Side-chain requirements of a nanobody designed against a Fis family transcriptional regulator

A tryptophan on a β-strand is the most distinctive residue of the site examined on this Fis family transcriptional regulator. Beside the strand lie helices bearing a mixture of nonpolar and charged side chains. All structures and outcomes reported here were computed with a structure prediction model rather than measured, and real binding may differ.

Target sequence: MKALGKREMGRLERELVACLTDACETAKAEIVGFSWLTHRLDPEDFPGSLRITWVFEQEADKAAAVAGDAKARMLALTCQALDHAGIQLDHPAWHVRYDSEEACARVHGGDWGKRLQGH

Starting nanobody sequence: EVQLVESGGGVVQPGRSLRLSCAASGFTFSNYVMHWVRQAPGKGLEWIGNILIYGYTFYNPSLKSLVTISRDDSTNTLYLQMNSLRAEDTAIYYCARGRGQGSAYGGPFDSWGKGTLVTVSS

Co-folded model of the target and the binder:
């Protein structure tokens, strides 16, 4: 069903965190301007609510990556992490977001908790 | 304004247990991964562990059996329970706010406190 209990959600999130850690380290070595990534989910709407945000330092670097070959790479790394964690999504690309420290600073004063709620 | 205030430090004898607290304000505490980090005299920062927003914890493997992290979202408080303290656990202990719900790399802390000193001494 859609909702998971707290214990099962915690276990699933552990696996996701481990797999996204690997994706993040790989991407830091390969993608210019990439800084970090994170995820957000609502346990009452899982896996549909899952969002994975790739964060760059500068808006220009984000724009270049999204317009170029790096977009496919970020999606591939995301899909690999989801597969290893056992998470099935109908359209994985719809769950991926791209953002920057520059934009967060400008619009939300650097508050990523607030920024990510809007994704 | 984000504030993180650690407390509960002090002088304690080896073998004893100690619980540290971190009072958070200025942000929605329940939306953030929270961390504990320490710095022993003359040493670099050592990550202790974290707690995710749904309560799952990750620990530094070398400390896993000695520490427990918990959170109380109703009081905006993060806790660190430390057991069987040793002289080498003497350090300033900091709480830190992560950058989101999940794991983050390349600078995962966006705020942290001024720390609380724990001295383990006979």
């Amino acid at each position: 069903m859609k909702a998971l209990g707290k214990r099962e959600m915690g276990r699933l999130e552990r696996e996701l965190v481990a797999c996204l850690t690997d994706a993040c380290e790989t991407a830091k070595a390969e993608i210019v301007g990439f800084s970090w990534l994170t995820h957000r989910l609502d346990p009452e709407d899982f896996p549909g609510s899952l969002r994975i945000t790739w964060v760059f330092e500068q808006e220009a670097d984000k724009a270049a990556a999204v317009a170029g070959d790096a977009k496919a790479r970020m999606l591939a790394l995301t899909c690999q992490a989801l597969d290893h964690a056992g998470i099935q999504l109908d359209h994985p690309a719809w769950h991926v977001r791209y953002d920057s420290e520059e934009a967060c600073a400008r619009v939300h004063g650097g508050d990523w908790g607030k920024r990510l709620q809007g994704h | 304004e984000v504030q993180l205030v650690e407390s509960g430090g002090g002088v304690v004898q080896p073998g004893r247990s100690l619980r540290l607290s971190c009072a958070a304000s200025g942000f929605t505490f329940s939306n953030y991964v929270m961390h504990w980090v320490r710095q022993a005299p003359g040493k670099g920062l050592e990550w202790i562990g974290n707690i995710l927003i749904y309560g799952y914890t990750f620990y530094n493997p070398s400390l896993k059996s000695l520490v427990t992290i918990s959170r109380d979202d109703s009081t905006n408080t993060l806790y660190l329970q430390m057991n069987s303290l040793r002289a080498e656990d003497t350090a300033i202990y900091y709480c830190a706010r992560g950058r989101g719900q999940g794991s983050a790399y390349g600078g995962p802390f966006d705020s942290w406190g001024k720390g609380t000193l724990v001295t383990v001494s006979s």

Residues were numbered sequentially along each chain, without an antibody numbering scheme. Every replacement was made in the binder, and each mutant was compared with the best design so far. Initially this was the starting nanobody, which could not be placed on the target with confidence.

1. Q101A, in CDR3, was predicted to be neutral. The binding pose was uncertain with either glutamine or alanine, so no contacts could be assigned, and the starting design was retained.

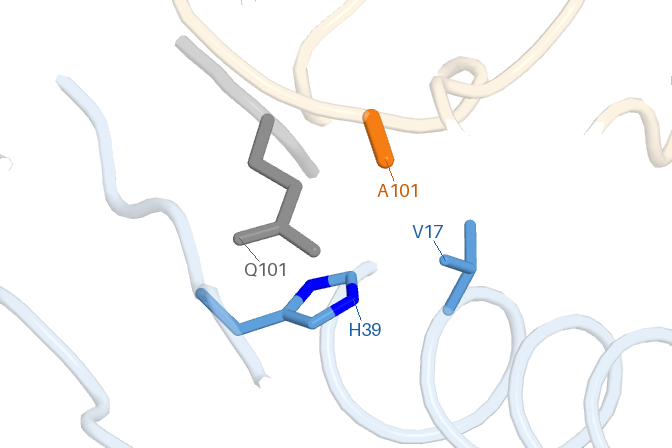
Q101A near target V17 and H39, with the old binder laid onto the new pose, the old side chain in gray, the new one in orange and target residues in blue. Throughout, dashed lines are the polar contacts of just the one model drawn; some don't hold up in repeat predictions, and the text doesn't count them.

2. Y54N, in CDR2, decreased predicted affinity. An aromatic ring gave way to a small amide, but neither design had a reliable pose from which to explain the loss. Tyrosine was kept.

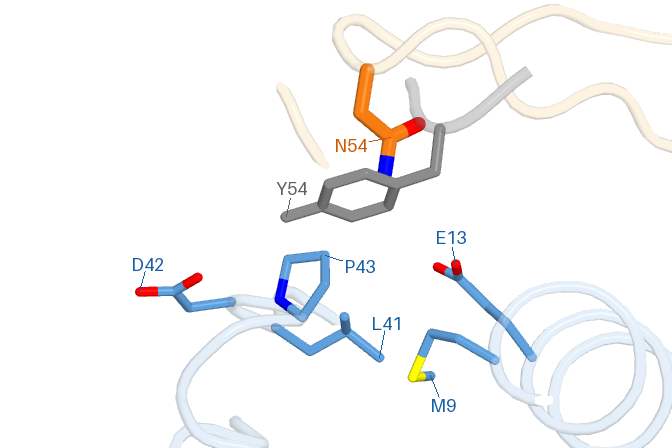
Y54N near target M9, E13, L41, D42 and P43.

3. R99S, in CDR3, was expected to hurt and was not kept. It removed a long, positively charged side chain, although the complex remained too uncertain to identify a lost partner.

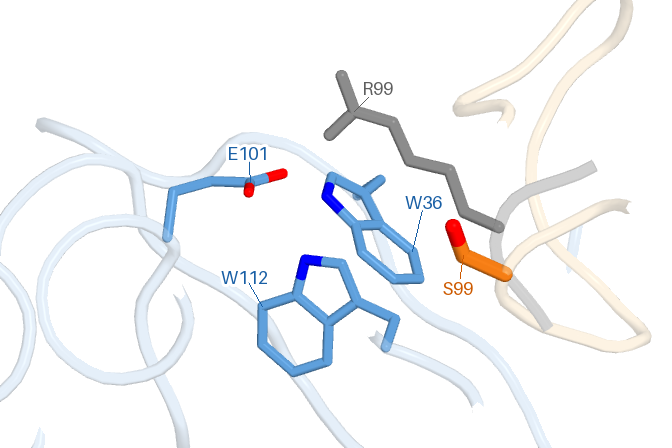
R99S near target W36, E101 and W112.

4. G102T, in CDR3, greatly increased predicted affinity. A defined pose now emerged, in which the threonine packed against target L20, L37 and T38 and hydrogen-bonded to H39, including its backbone. Threonine offers both a methyl group and a hydroxyl, which probably suited this junction of nonpolar surface and polar strand; it may also have stiffened the loop. This mutant became the best design so far.

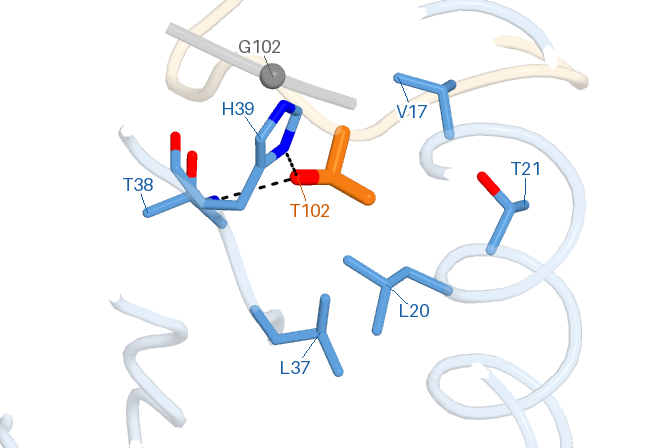
G102T among target V17, L20, T21, L37, T38 and H39.

5. T102M came out far behind in the prediction. Methionine touched target L37 and reached C24, but gave up the packing on L20 and T38 and the hydrogen bonds to H39. Binder A104 also lost its hold on target T21, although binder Q101 gained contact with H39. A longer side chain without a hydroxyl apparently seated the loop less well, and threonine stayed.

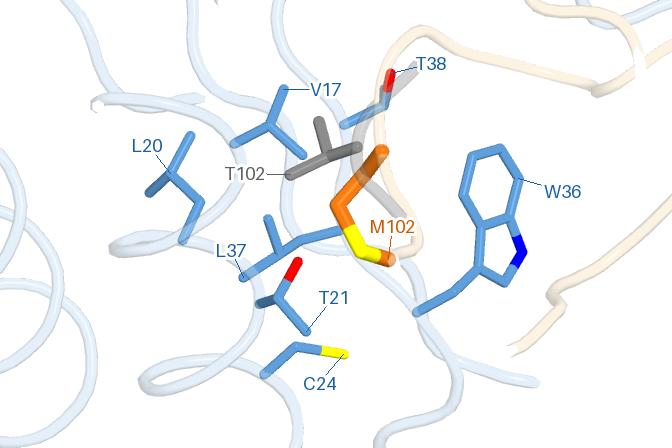
T102M among target V17, L20, T21, C24, W36, L37 and T38.

6. Q101H was predicted to be strongly deleterious and was discarded. The glutamine residue had made a backbone hydrogen bond to target T38, whereas histidine lay against H39. Binder T102 lost its contact with target L20 and its bond to the H39 backbone, and binder A104 no longer packed against T21. The ring may have shifted CDR3 out of alignment with the strand.

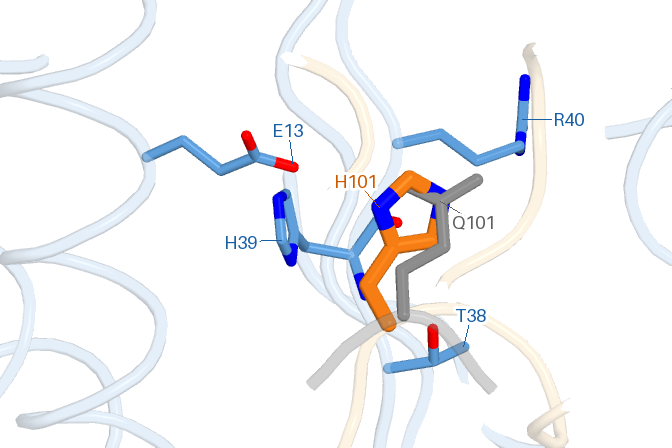
Q101H near target E13, T38, H39 and R40.

7. Y54K sharply decreased predicted affinity. In the best design so far, this CDR2 tyrosine rested on target M9, E13 and P43 and made a backbone hydrogen bond to E13. With lysine, the binder could no longer be placed reliably, suggesting that a positive charge near E13 was no substitute for the ring. Tyrosine was retained.

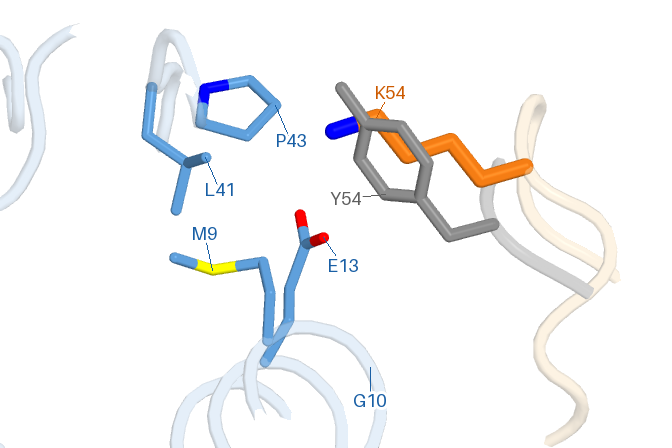
Y54K near target M9, G10, E13, L41 and P43.

8. Y54T was expected to hurt considerably and was not carried forward. Threonine hydrogen-bonded to target E13 but reproduced none of the tyrosine's packing. Binder L52 lost contact with target V17, binder I53 its backbone bond to E13, and binder A104 its packing on T21. New contacts from binder Y32 to target D111 and G113, and from binder Q101 to H39, did not compensate. The broad ring therefore seemed to hold CDR2 in position.

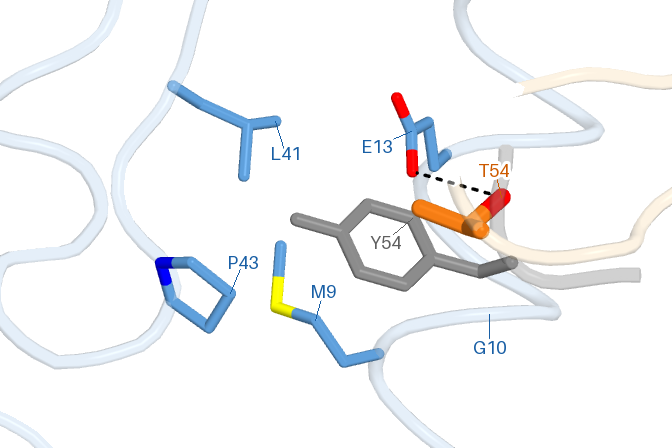
Y54T near target M9, G10, E13, L41 and P43.

9. L52F, in CDR2, fell far behind in the prediction. Leucine had fitted against target E13 and V17, a helical turn apart, whereas the mutant had no dependable pose. The larger, rigid ring was probably difficult to accommodate against the helix, and leucine was kept.

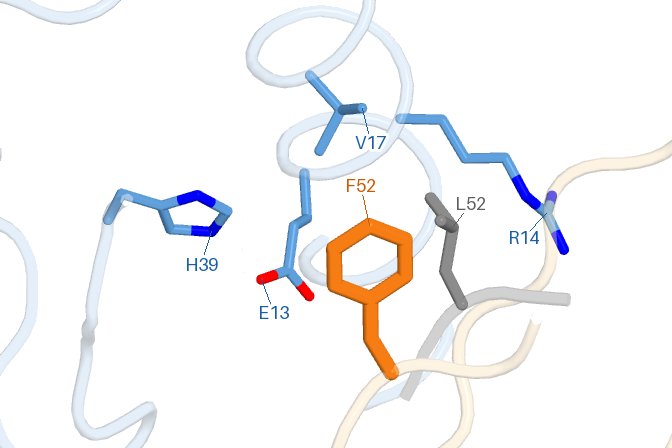
L52F near target E13, R14, V17 and H39.

10. Y105R, in CDR3, was predicted to be beneficial. Tyrosine had simply leaned on target T21; arginine preserved that contact and added a salt bridge to D22. Its aliphatic stem could plausibly supply the packing while its charged tip met the acidic part of the helix. The mutant, now G102T+Y105R, became the best design so far.

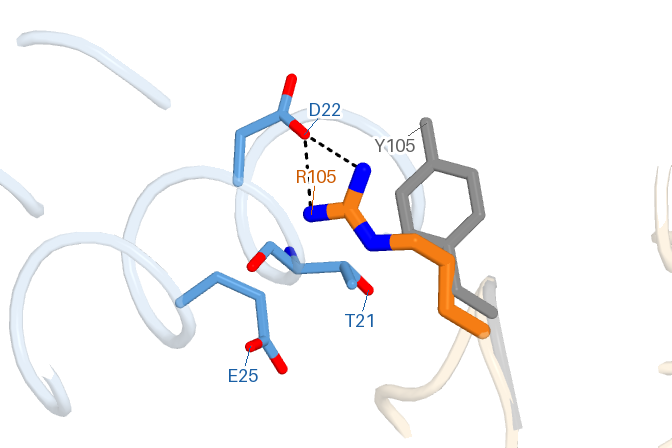
Y105R beside target T21, D22 and E25.

11. F58R, in CDR2, caused a large decrease in predicted affinity. Phenylalanine had covered target R14, V17 and A18, whereas arginine packed against T21 and hydrogen-bonded to it. Binder A104 and R105 both lost their contacts with T21. The arginine thus appeared to abandon a largely nonpolar patch, perhaps repelled by target R14, and to compete with CDR3. Phenylalanine stayed.

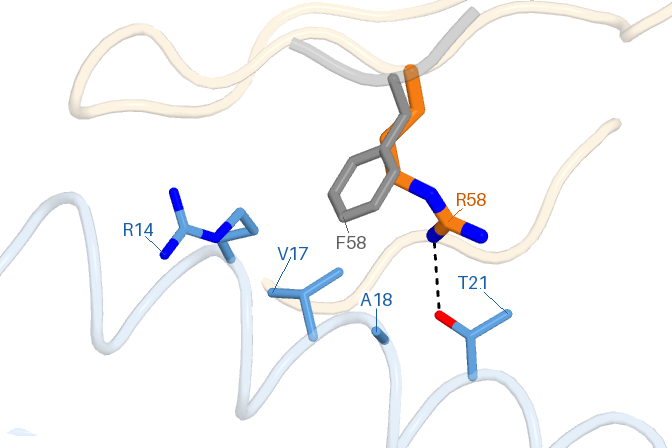
F58R beside target R14, V17, A18 and T21.

12. S103R, in CDR3, was predicted to be highly deleterious and was dropped. Serine only grazed target V17 and T21, and arginine made similarly marginal contact with these residues and E25. The contacts did not explain so large a loss.

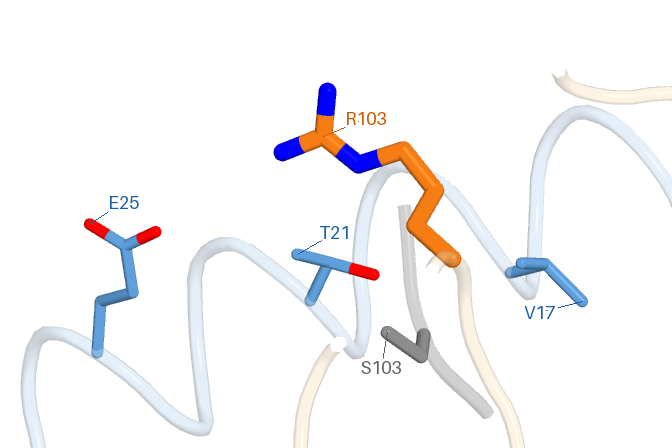
S103R near target V17, T21 and E25.

13. R105A came out behind in the prediction. The packing on target T21 and the salt bridge to D22 both disappeared, leaving alanine without a consistent partner. This supported a need for reach and charge at this position, and arginine was retained.

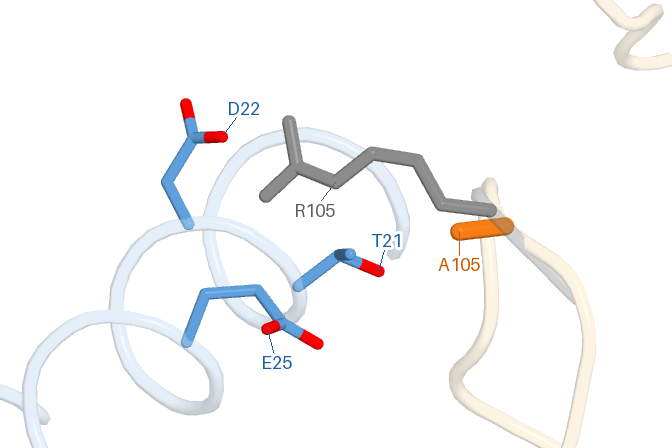
R105A near target T21, D22 and E25.

14. R99K increased predicted affinity. Both residues lay against target W36 and W112 and formed a salt bridge with target E101, so the contacts alone did not account for the gain. The slimmer lysine may have fitted more easily beside the tryptophans. The best design so far became R99K+G102T+Y105R.

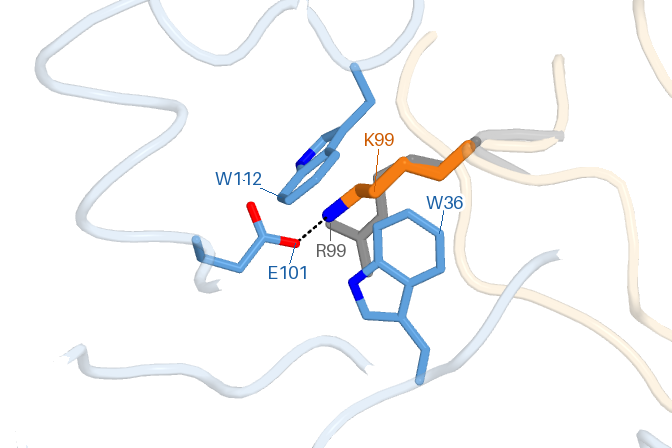
R99K beside target W36, E101 and W112.

15. K99M was expected to hurt greatly. Methionine, of similar length but uncharged, maintained contact with target W36 and W112 while losing the salt bridge to target E101. The comparison pointed to the charge as an important contribution, and lysine was kept.

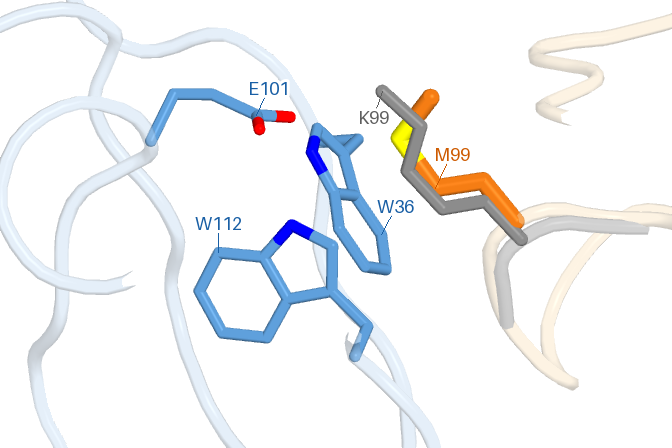
K99M beside target W36, E101 and W112.

16. G100I, in CDR3, markedly decreased predicted affinity. Glycine had only brushed target W36 and T38, whereas isoleucine packed against both. Binder Y54 gained contact with target P43, but binder P108 lost its contact with W36. The branched side chain may have displaced the proline or disfavored a loop shape open to glycine, which was retained.

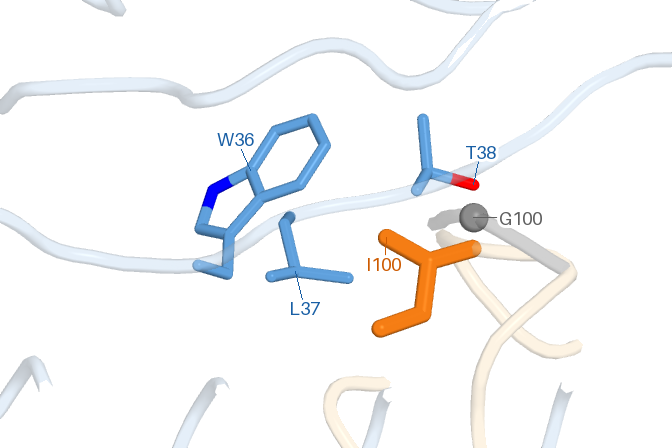
G100I beside target W36, L37 and T38.

17. K99T ended far behind in the prediction, and lysine stayed. Threonine still touched target W36 and W112 but could not form the salt bridge to target E101, and a new contact between binder R105 and target E25 did not make up the difference. As with methionine, packing without charge appeared insufficient.

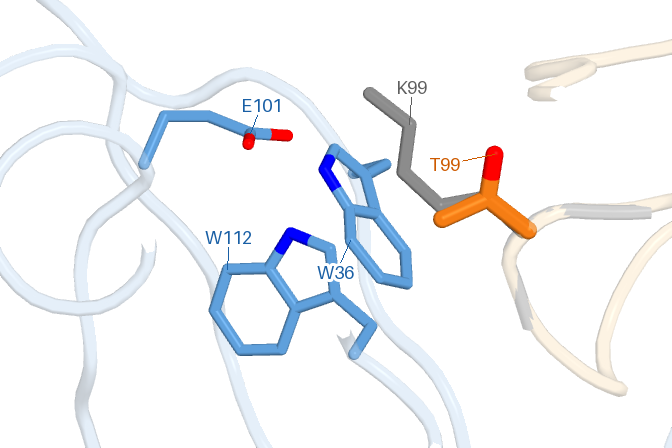
K99T beside target W36, E101 and W112.

The best design overall was R99K+G102T+Y105R, which had a confidently modelled interface and came out far ahead of the starting nanobody in the prediction.

Final nanobody sequence: EVQLVESGGGVVQPGRSLRLSCAASGFTFSNYVMHWVRQAPGKGLEWIGNILIYGYTFYNPSLKSLVTISRDDSTNTLYLQMNSLRAEDTAIYYCARGKGQTSARGGPFDSWGKGTLVTVSS

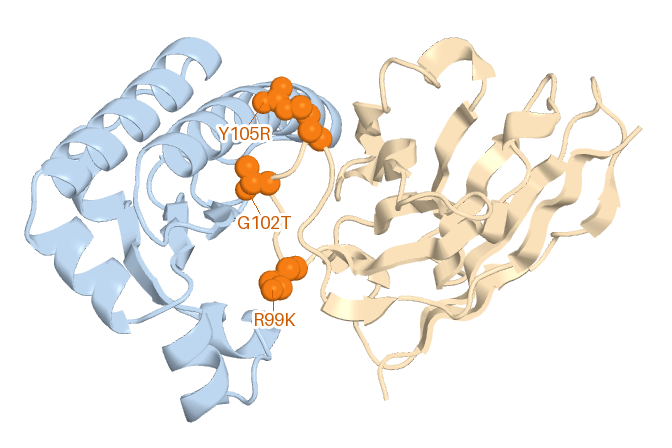
The whole final complex, with the target in pale blue, the binder in pale orange and the side chains of R99K+G102T+Y105R as orange spheres.

Taken together, the predictions favored a CDR3 anchored by a compact, hydroxyl-bearing threonine at binder position 102, between target L20 and the strand from L37 to H39. Backbone hydrogen bonds from binder Q101 to target T38 and from binder A104 to target T21 flanked this anchor. Long, positively charged side chains were favored on either side: lysine at 99, against target W36, W112 and E101, and arginine at 105, against target T21 and D22. In CDR2, the preference was for leucine at 52 and aromatic rings at 54 and 58, covering the target helix from M9 to A18. Binder Y56 and P108 also contacted target R14 and W36, respectively, but were not varied.

The predictions disfavored removing the charge at binder position 99 or 105, exchanging the ring at 54 or 58 for a polar or charged side chain, and adding bulk beyond L52, G100, Q101, T102 or S103. Positive charge was expected to help only where it formed a salt bridge, and new contacts were of no predicted benefit when they came at the expense of those already holding the loops.